Antibody Fv variants against a Pseudomonas DUF1652 protein

A leucine on a target strand lay at the centre of the site, offering its side chain for packing and its backbone for hydrogen bonding. The target was a DUF1652 domain-containing protein from Pseudomonas, and the binder was an antibody Fv. All structures and binding outcomes here were predicted by computation, not measured.

Target: MKPAAEQSLETLRQALKPLTAEFVVRGRMVEVRVHDGPDIEPYVVLLPLSKLENMRGISQVVLEARQHLAVSMARSRQHAASKD

Starting design: VH: QVQLVQSGAEVKKPGSSVKVSCKASGGTLRNYIISWVRQAPGQGLEWMGWILSLWDATNYAQKFQGRVIITADESSNTAYMELNSLKSEDTAVYYCAKRNVRILDSFSSSGSSALDIWGQGTMVTVSS VL: DIVLTQTPLSLPVSLGDQASISCRSSQSLNEYGSYHSFHWYLQKPGQSPKLLIYKVSKRASGVPDRFSGSGSGTDFTLKISRVEAEDLGVYFCSQSGLLDGPTFGAGTKLELK

A model of the two together, with the target as the first chain:
């Protein structure tokens, strides 16, 4: 993996905090897996590494991950409340 | 609901080529990873490759590298698999299947990674 | 390459029997967690394969609750609590990484005695 790609992934990891992220790179593509604790289903997305070469692409991934995980969190709270 | 419809059965001579089509309906093919899997008579399943035309990405199984070409035509919503230099051991049913994965900038929904929608299969018989 | 070994290759049953099919992976599918998913497919006679169980234990839409999947690491199991005629066919286990192609077990033919 090229050093510029490693920097892009690290920038994405920092921008995602306090969420945690795992990356799997194959050629020009990357799987991004974003976790919000063990009880919330992670956000998993596939994208080309070139998408992360600028802050527009990085911001898009962060925004979509946070929006998706916020919906998952709201659903989890609703299910827990209905059980009580 | 997404459906994949494949081209009809073919009989080919050794050394020739075959090109199987896979037309998507109920969804936009450019947003899907379309995989090709074959099954020789009485045998198991063998992955050949996949395409994601949204980002012009392909991946081929090592066994087929150099013999298989997977393409897509977004205007006809159709993927193609071409297998060259056919041998009798290439006699099989060839399937296309949609992979269930979330792709950035696509309308794909879940992330199971499974092949959730399969075409009906295309029998290719290679004989003298 | 991750090799999946299914046992048994043929499973003769009577209707109403419990059936159990095993699949062993050559590498742990839970290692690093982000790279693998494990699935079961059913291919009924004359049909294409259809997704049965995804992510080890989750039933695909329309799959009855008599099907259950379990396992982790290298060892995975599919159980059918009471076999019905519509369950006959060949069962394939599969693993997939998102960017790599899937691999499949050789199949287990569930058939009447």
């Amino acid at each position: 993996m090229k050093p510029a790609a490693e920097q892009s992934l690290e920038t994405l990891r920092q921008a995602l905090k306090p969420l945690t992220a795992e990356f799997v790179v194959r050629g020009r593509m990357v799987e991004v897996r974003v976790h919000d604790g063990p009880d919330i289903e992670p956000y998993v997305v596939l994208l080309p590494l070139s998408k992360l070469e600028n802050m527009r692409g990085i911001s898009q991934v962060v925004l979509e991950a946070r929006q998706h995980l916020a919906v998952s969190m709201a659903r989890s709270r609703q299910h827990a409340a209905s059980k009580d | 609901q997404v459906q994949l419809v494949q081209s009809g059965a073919e009989v080919k001579k050794p050394g020739s080529s075959v090109k199987v089509s896979c037309k998507a309906s109920g969804g936009t093919l450019r947003n899907y990873i379309i995989s090709w899997v074959r099954q020789a008579p009485g045998q198991g399943l063998e992955w050949m490759g996949w395409i994601l035309s949204l980002w012009d990405a392909t991946n081929y199984a090592q066994k087929f590298q150099g013999r298989v070409i997977i393409t897509a035509d977004e205007s006809s919503n159709t993927a193609y698999m071409e297998l060259n230099s056919l041998k009798s051991e290439d006699t099989a049913v060839y399937y296309c299947a949609k992979r269930n994965v979330r792709i950035l900038d696509s309308f794909s929904s879940s992330g199971s990674s499974a092949l959730d929608i399969w075409g009906q299969g295309t029998m290719v018989t290679v004989s003298s | 390459d991750i090799v999946l070994t299914q046992t048994p290759l043929s499973l003769p049953v009577s209707l109403g029997d419990q059936a159990s099919i095993s699949c062993r992976s050559s590498q742990s599918l839970n290692e690093y967690g982000s790279y693998h998913s494990f699935h079961w497919y059913l291919q009924k006679p004359g049909q294409s394969p259809k997704l049965l169980i995804y992510k080890v234990s989750k039933r695909a839409s329309g799959v009855p609750d008599r099907f259950s999947g379990s396992g982790s690491g290298t060892d995975f199991t599919l159980k059918i609590s009471r076999v019905e005629a519509e369950d006959l066919g060949v069962y394939f286990c599969s693993q997939s990484g998102l960017l790599d192609g899937p691999t499949f077990g050789a199949g287990t033919k569930l058939e009447l005695k």

Numbering is sequential along each chain. Binder residues are marked heavy or light, and all others belong to the target.

Initially, heavy R102 and heavy L104 in CDR-H3 paired with the backbone of that leucine, L46, while heavy W55 and light L99 packed against it and M29. Salt bridges joined heavy D105 to K51, light K55 to E41 and light D100 to R26. Each variant was built on and compared with the reference, the best design so far.

1. Heavy L52->F + light Y32->F + light Y35->L appeared detrimental to predicted binding. Heavy L52 in CDR-H2 had only grazed M29. In CDR-L1, light Y35 had brushed E31 and light Y32 had no steady partner. The variant gave no reliable pose, and those sparse contacts did not explain the loss. The reference stayed.

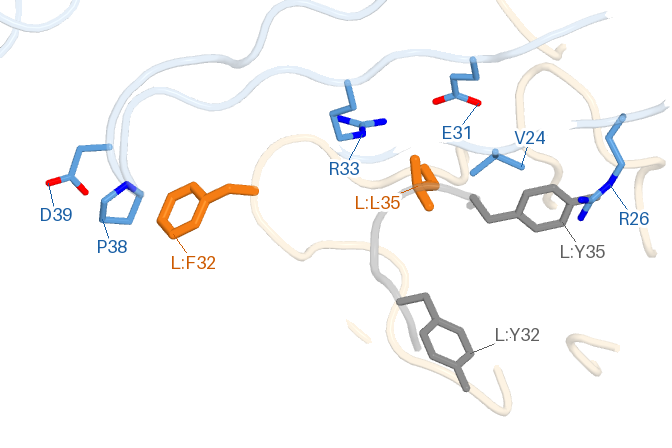
Light Y35->L and light Y32->F are shown near E31, R33 and P38, with old side chains gray, new ones orange and target residues blue. Only one of the repeated predictions is pictured each time, with dashes for its possible hydrogen bonds; a bond that most other predictions lack is treated as absent in the text.

2. The predicted affinity of heavy W55->Y + light L99->I came out far ahead of the reference. In CDR-H2, the smaller tyrosine kept M29 and P48 but released L46 and L47. In CDR-L3, isoleucine retained R26, M29, V30 and L46, added V24 and E31, and made a backbone hydrogen bond to E31. Its beta-branched shape may have fitted these strands better, though neither mutation was isolated. This became the reference.

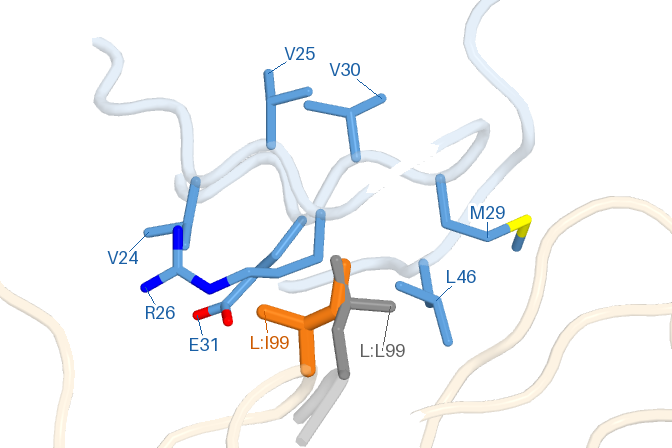
Light L99->I is shown with V24, R26, M29, E31 and L46.

3. Following heavy D56->W + heavy R102->V + heavy L104->H, the binder was expected to bind less tightly. Heavy W56 preserved a backbone hydrogen bond to R28. Valine still packed against Y43 and V45 but lost arginine's hydrogen bonds to V44, L46 and H68. Histidine left leucine's patch of V45, L47, K51, Q60 and V61 for Y43 and H68, and heavy D105 lost K51 and Q60. New backbone pairing between heavy I103 and V44 suggested that the loop had slipped along the strand. The variant was dropped.

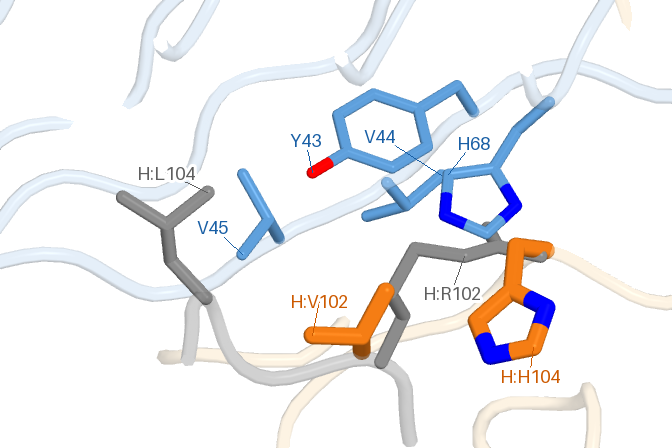
Heavy L104->H and heavy R102->V are shown with Y43, V44, V45 and H68, the old binder laid onto the new pose.

4. If tested, light I99->V was expected to come out about level with the reference. Valine held V24, R26, E31 and L46, but lost M29, V30 and the hydrogen bond to E31, while light Y32 picked up P38. A shorter beta-branched residue apparently sufficed. The reference kept isoleucine.

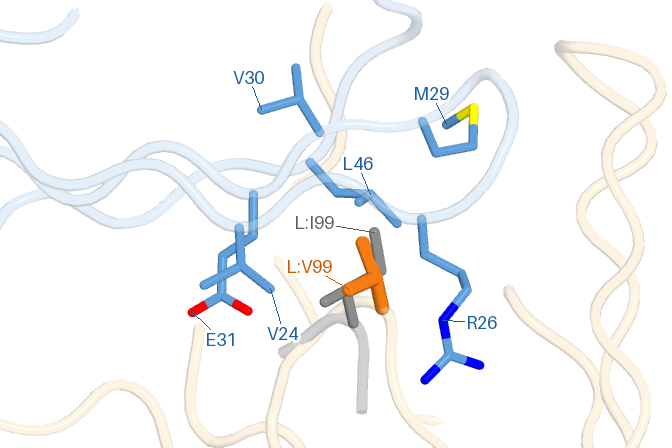
Light I99->V is shown with V24, R26, M29, E31 and L46.

5. With heavy Y55->S, modelled engagement with the target faded sharply. The ring had rested against M29 and P48, and no dependable pose emerged without it. Serine was probably too small and polar to cover that nonpolar surface. Tyrosine stayed.

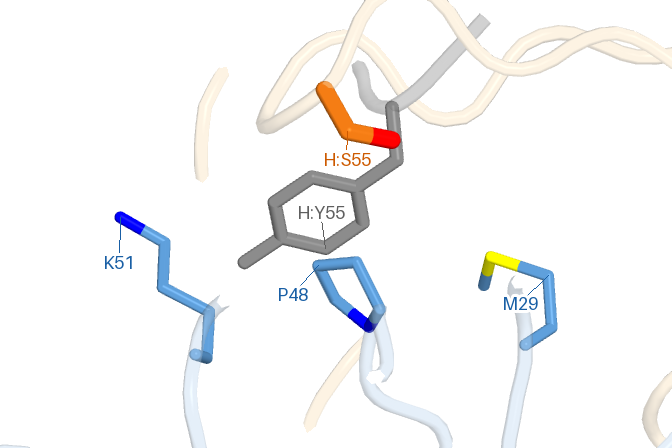
Heavy Y55->S is shown beside M29, P48 and K51.

6. Heavy L52->R + light G33->L strongly disfavored predicted binding. Heavy L52 had skimmed M29 and L46, and the backbone of light G33 had hydrogen-bonded to E22. The variant could not be placed with confidence. Charge beside nonpolar residues, or lost glycine flexibility in CDR-L1, might have been responsible. Neither mutation was kept.

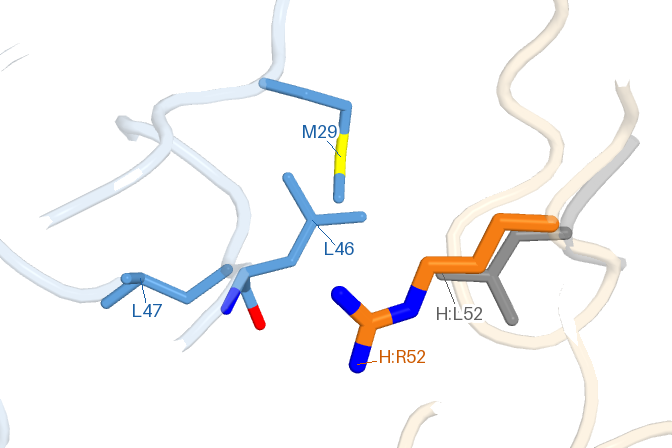
Heavy L52->R is shown with M29, L46 and L47, the variant laid onto the earlier pose.

7. Heavy L52->P + heavy L104->F + light E31->A appeared highly detrimental to predicted binding. Only heavy L104 had been extensively engaged, packing between the strand at V45 and L47 and the helical K51, Q60 and V61. No convincing pose remained. Phenylalanine may have crowded that space, or proline may have distorted CDR-H2. The reference stood.

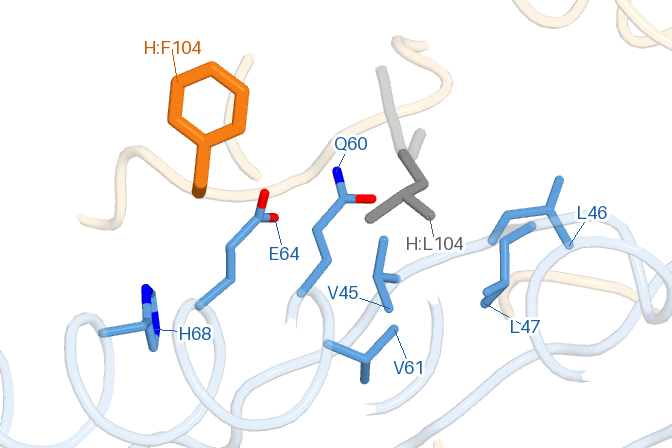
Heavy L104->F is shown with V45, L47, Q60 and V61, the variant laid onto the earlier pose.

8. The computed affinity of heavy Y55->W + light Y32->G + light I99->L came out far behind the reference. Tryptophan covered M29, L47 and P48, and glycine gave up faint contacts with E22 and P38. Leucine lost V24, V30 and E31, and the backbone hydrogen bonds to E31 from light positions 98 and 99 disappeared. Undoing the mutations of variant 2 plausibly explained the drop, although glycine may have contributed. The variant was discarded.

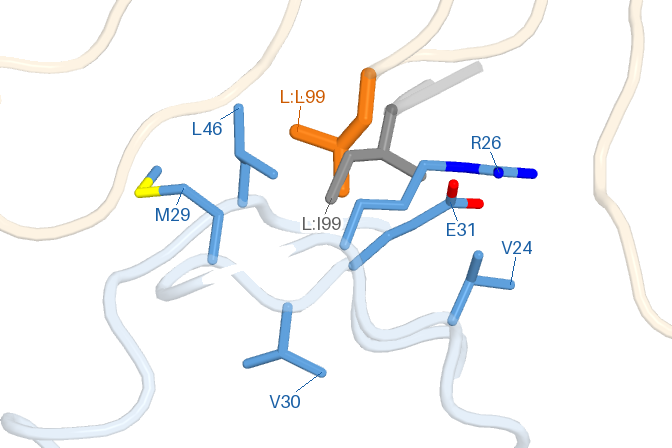
Light I99->L is shown with V24, R26, V30, E31 and L46.

9. Following light Y35->S + light K58->L, the binder was predicted to bind about as tightly as the reference. Serine maintained packing against R33 and added a backbone hydrogen bond to it, while leucine in CDR-L2 gave up a salt bridge to E41. The effects may have been small or may have cancelled. Neither mutation was carried forward.

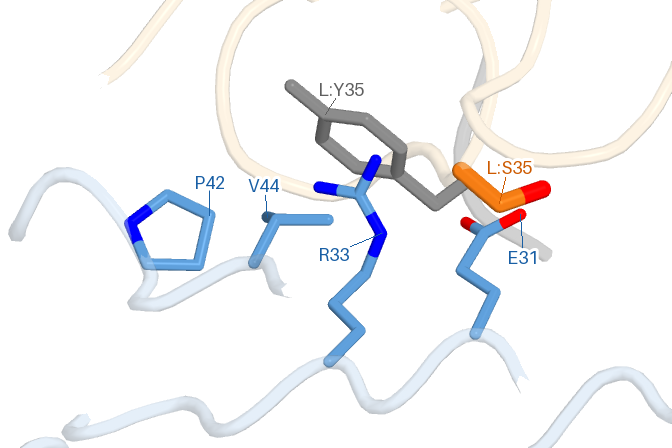
Light Y35->S is shown near E31, R33, P42 and V44.

10. If tested, heavy R102->Q + light H36->R + light D100->N was expected to fall behind the reference. Glutamine kept the backbone pairing with L46 but lost Y43, V44, V45 and H68, and heavy L104 lost its own pairing and its contact with K51. Light N100 reduced the R26 salt bridge to a hydrogen bond, and light R36 merely brushed R33. A looser CDR-H3 and the missing charge pair could both have mattered. The reference was unchanged.

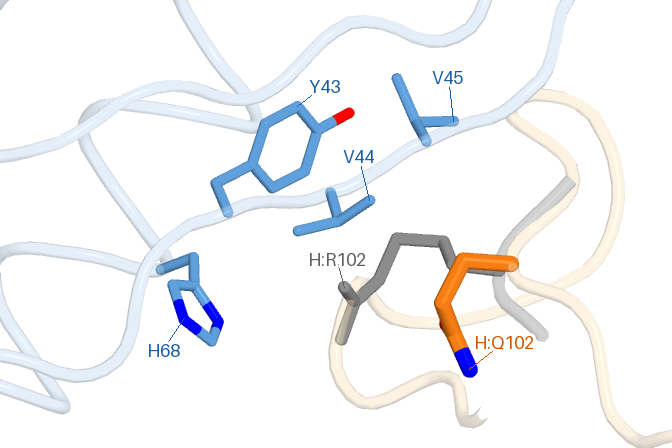
Heavy R102->Q is shown with Y43, V44, V45 and H68.

11. With heavy L104->P, predicted engagement faded. Proline still touched V45 and L47 but no longer reached K51, Q60 or V61. The pairing with L46 vanished, consistent with proline's lack of an amide hydrogen. Hydrogen bonds from heavy R102 to V44 and heavy D105 to Q60 also went, suggesting that the disturbance spread along the loop. Leucine was retained.

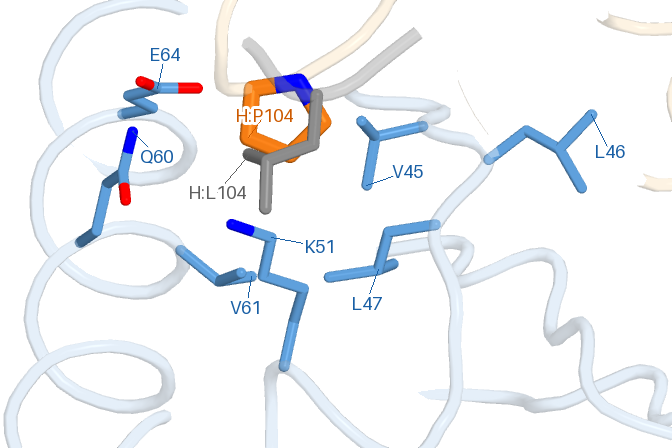
Heavy L104->P is shown with V45, L46, L47, K51 and Q60.

12. Light L98->P within CDR-L3 favored predicted binding. Proline kept packing against E31 and V44, but gave up V45, L46 and a backbone hydrogen bond to E31, while heavy V101 gained contact with L46. These contacts alone did not explain the improvement; proline may have steadied the loop in a suitable shape. This became the reference.

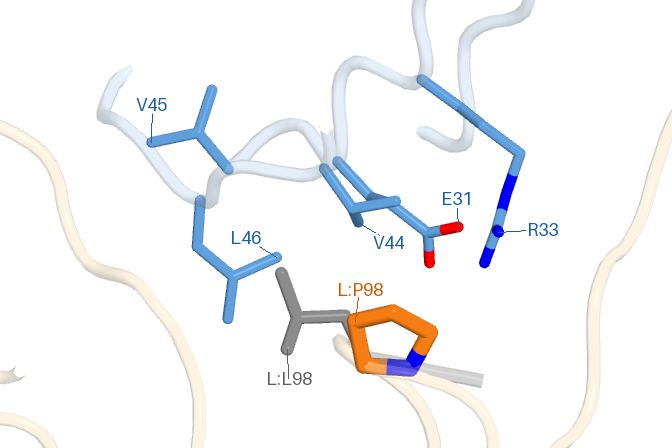
Light L98->P is shown with E31, V44, V45 and L46.

13. Heavy L52->V + heavy R102->F + light I99->L appeared severely detrimental to modelled binding. No trustworthy pose was found. Heavy L52 had only grazed M29, so likelier causes were removal of the arginine side chain that bonded to the V44 backbone and of the isoleucine that spanned V24 and E31. None of the mutations was kept.

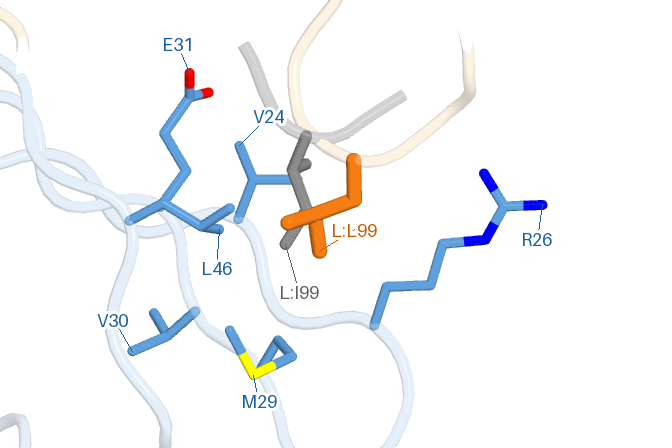
Light I99->L is shown among V24, R26, M29, E31 and L46.

14. The predicted affinity of heavy I33->L + heavy D56->N + light Y35->R came out ahead of the reference. Heavy position 33 in CDR-H1 stayed in marginal contact with L46, and heavy N56 lost the salt bridge and hydrogen bond to R28. Light R35 kept R33, traded H35 for V24 and formed a salt bridge with E31, despite the like charge of R26 nearby. Light Y32 settled against D39, I40 and E41, while light I99 lost V24 and its hydrogen bond to E31. The CDR-L1 gains may have outweighed the losses, but no mutation was tested alone. This became the reference.

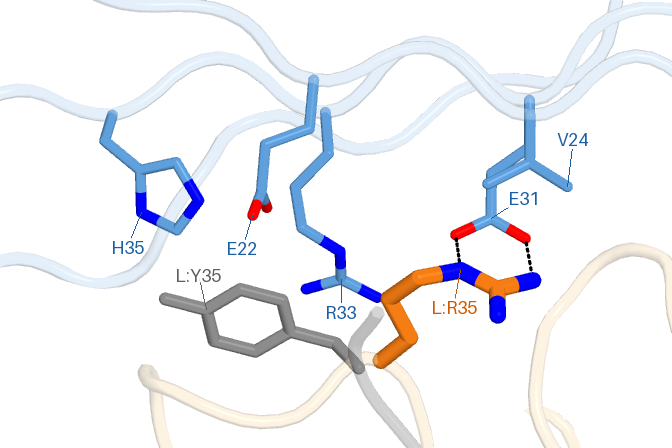
Light Y35->R is shown with V24, E31, R33 and H35.

15. Following heavy R102->Y, the binder was expected to bind less tightly. Tyrosine packed against V44 and V45 and still paired with L46, but lost Y43 and the hydrogen bond to the V44 backbone. Heavy V101 and heavy L104 both let go of L46, and new CDR-H3 contacts with E64 apparently did not compensate. Arginine's long, hydrogen-bonding side chain probably helped seat the loop, and it was retained.

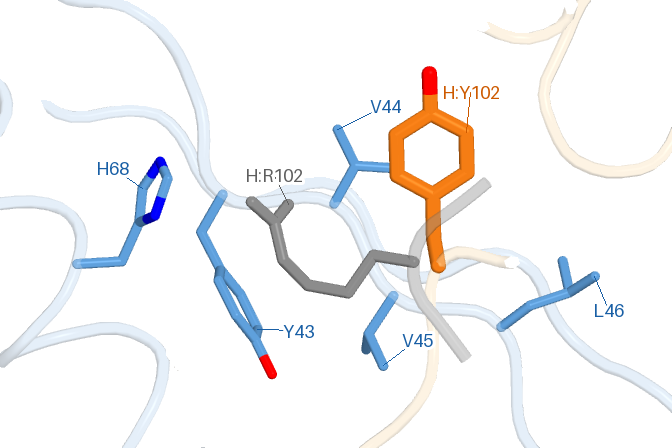
Heavy R102->Y is shown with Y43, V44, V45 and L46.

Variant 14 was the best design, with predicted binding far better than at the start. It carried heavy I33->L + heavy W55->Y + heavy D56->N + light Y35->R + light L98->P + light L99->I.

Final design: VH: QVQLVQSGAEVKKPGSSVKVSCKASGGTLRNYLISWVRQAPGQGLEWMGWILSLYNATNYAQKFQGRVIITADESSNTAYMELNSLKSEDTAVYYCAKRNVRILDSFSSSGSSALDIWGQGTMVTVSS VL: DIVLTQTPLSLPVSLGDQASISCRSSQSLNEYGSRHSFHWYLQKPGQSPKLLIYKVSKRASGVPDRFSGSGSGTDFTLKISRVEAEDLGVYFCSQSGPIDGPTFGAGTKLELK

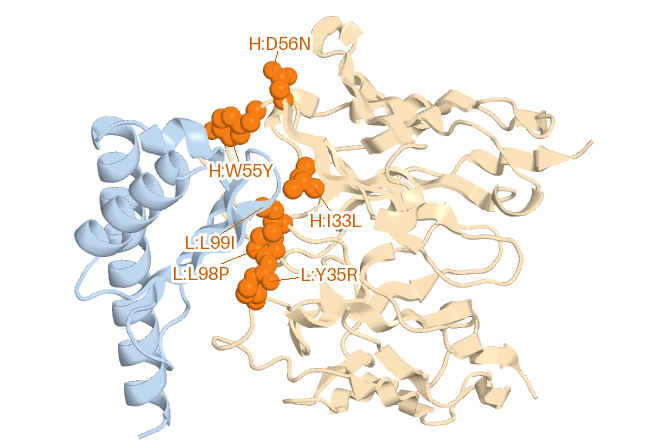
The final complex is shown with the target pale blue, the binder pale orange and side chains that differ from the start as orange spheres.

The predictions favored a binder that paired its CDR-H3 backbone with L46 and covered the nonpolar surface around it. That meant arginine at heavy 102, lying along Y43 and V45 and bonding to V44, and leucine at heavy 104, reaching from the strand to the helices. Heavy 55 suited an aromatic ring over M29 and P48, with tyrosine in the best designs. CDR-L3 suited proline at light 98 and isoleucine or valine at light 99. Complementary charges surrounded this core, though none was tested singly: heavy D105 with K51, light R35 with E31, light K55 with E41 and light D100 with R26.

The predictions argued against serine at heavy 55, proline at heavy 104 and tyrosine at heavy 102. Other replacements at heavy 102 and 104, and every replacement of heavy L52, also fared poorly, though always alongside other mutations.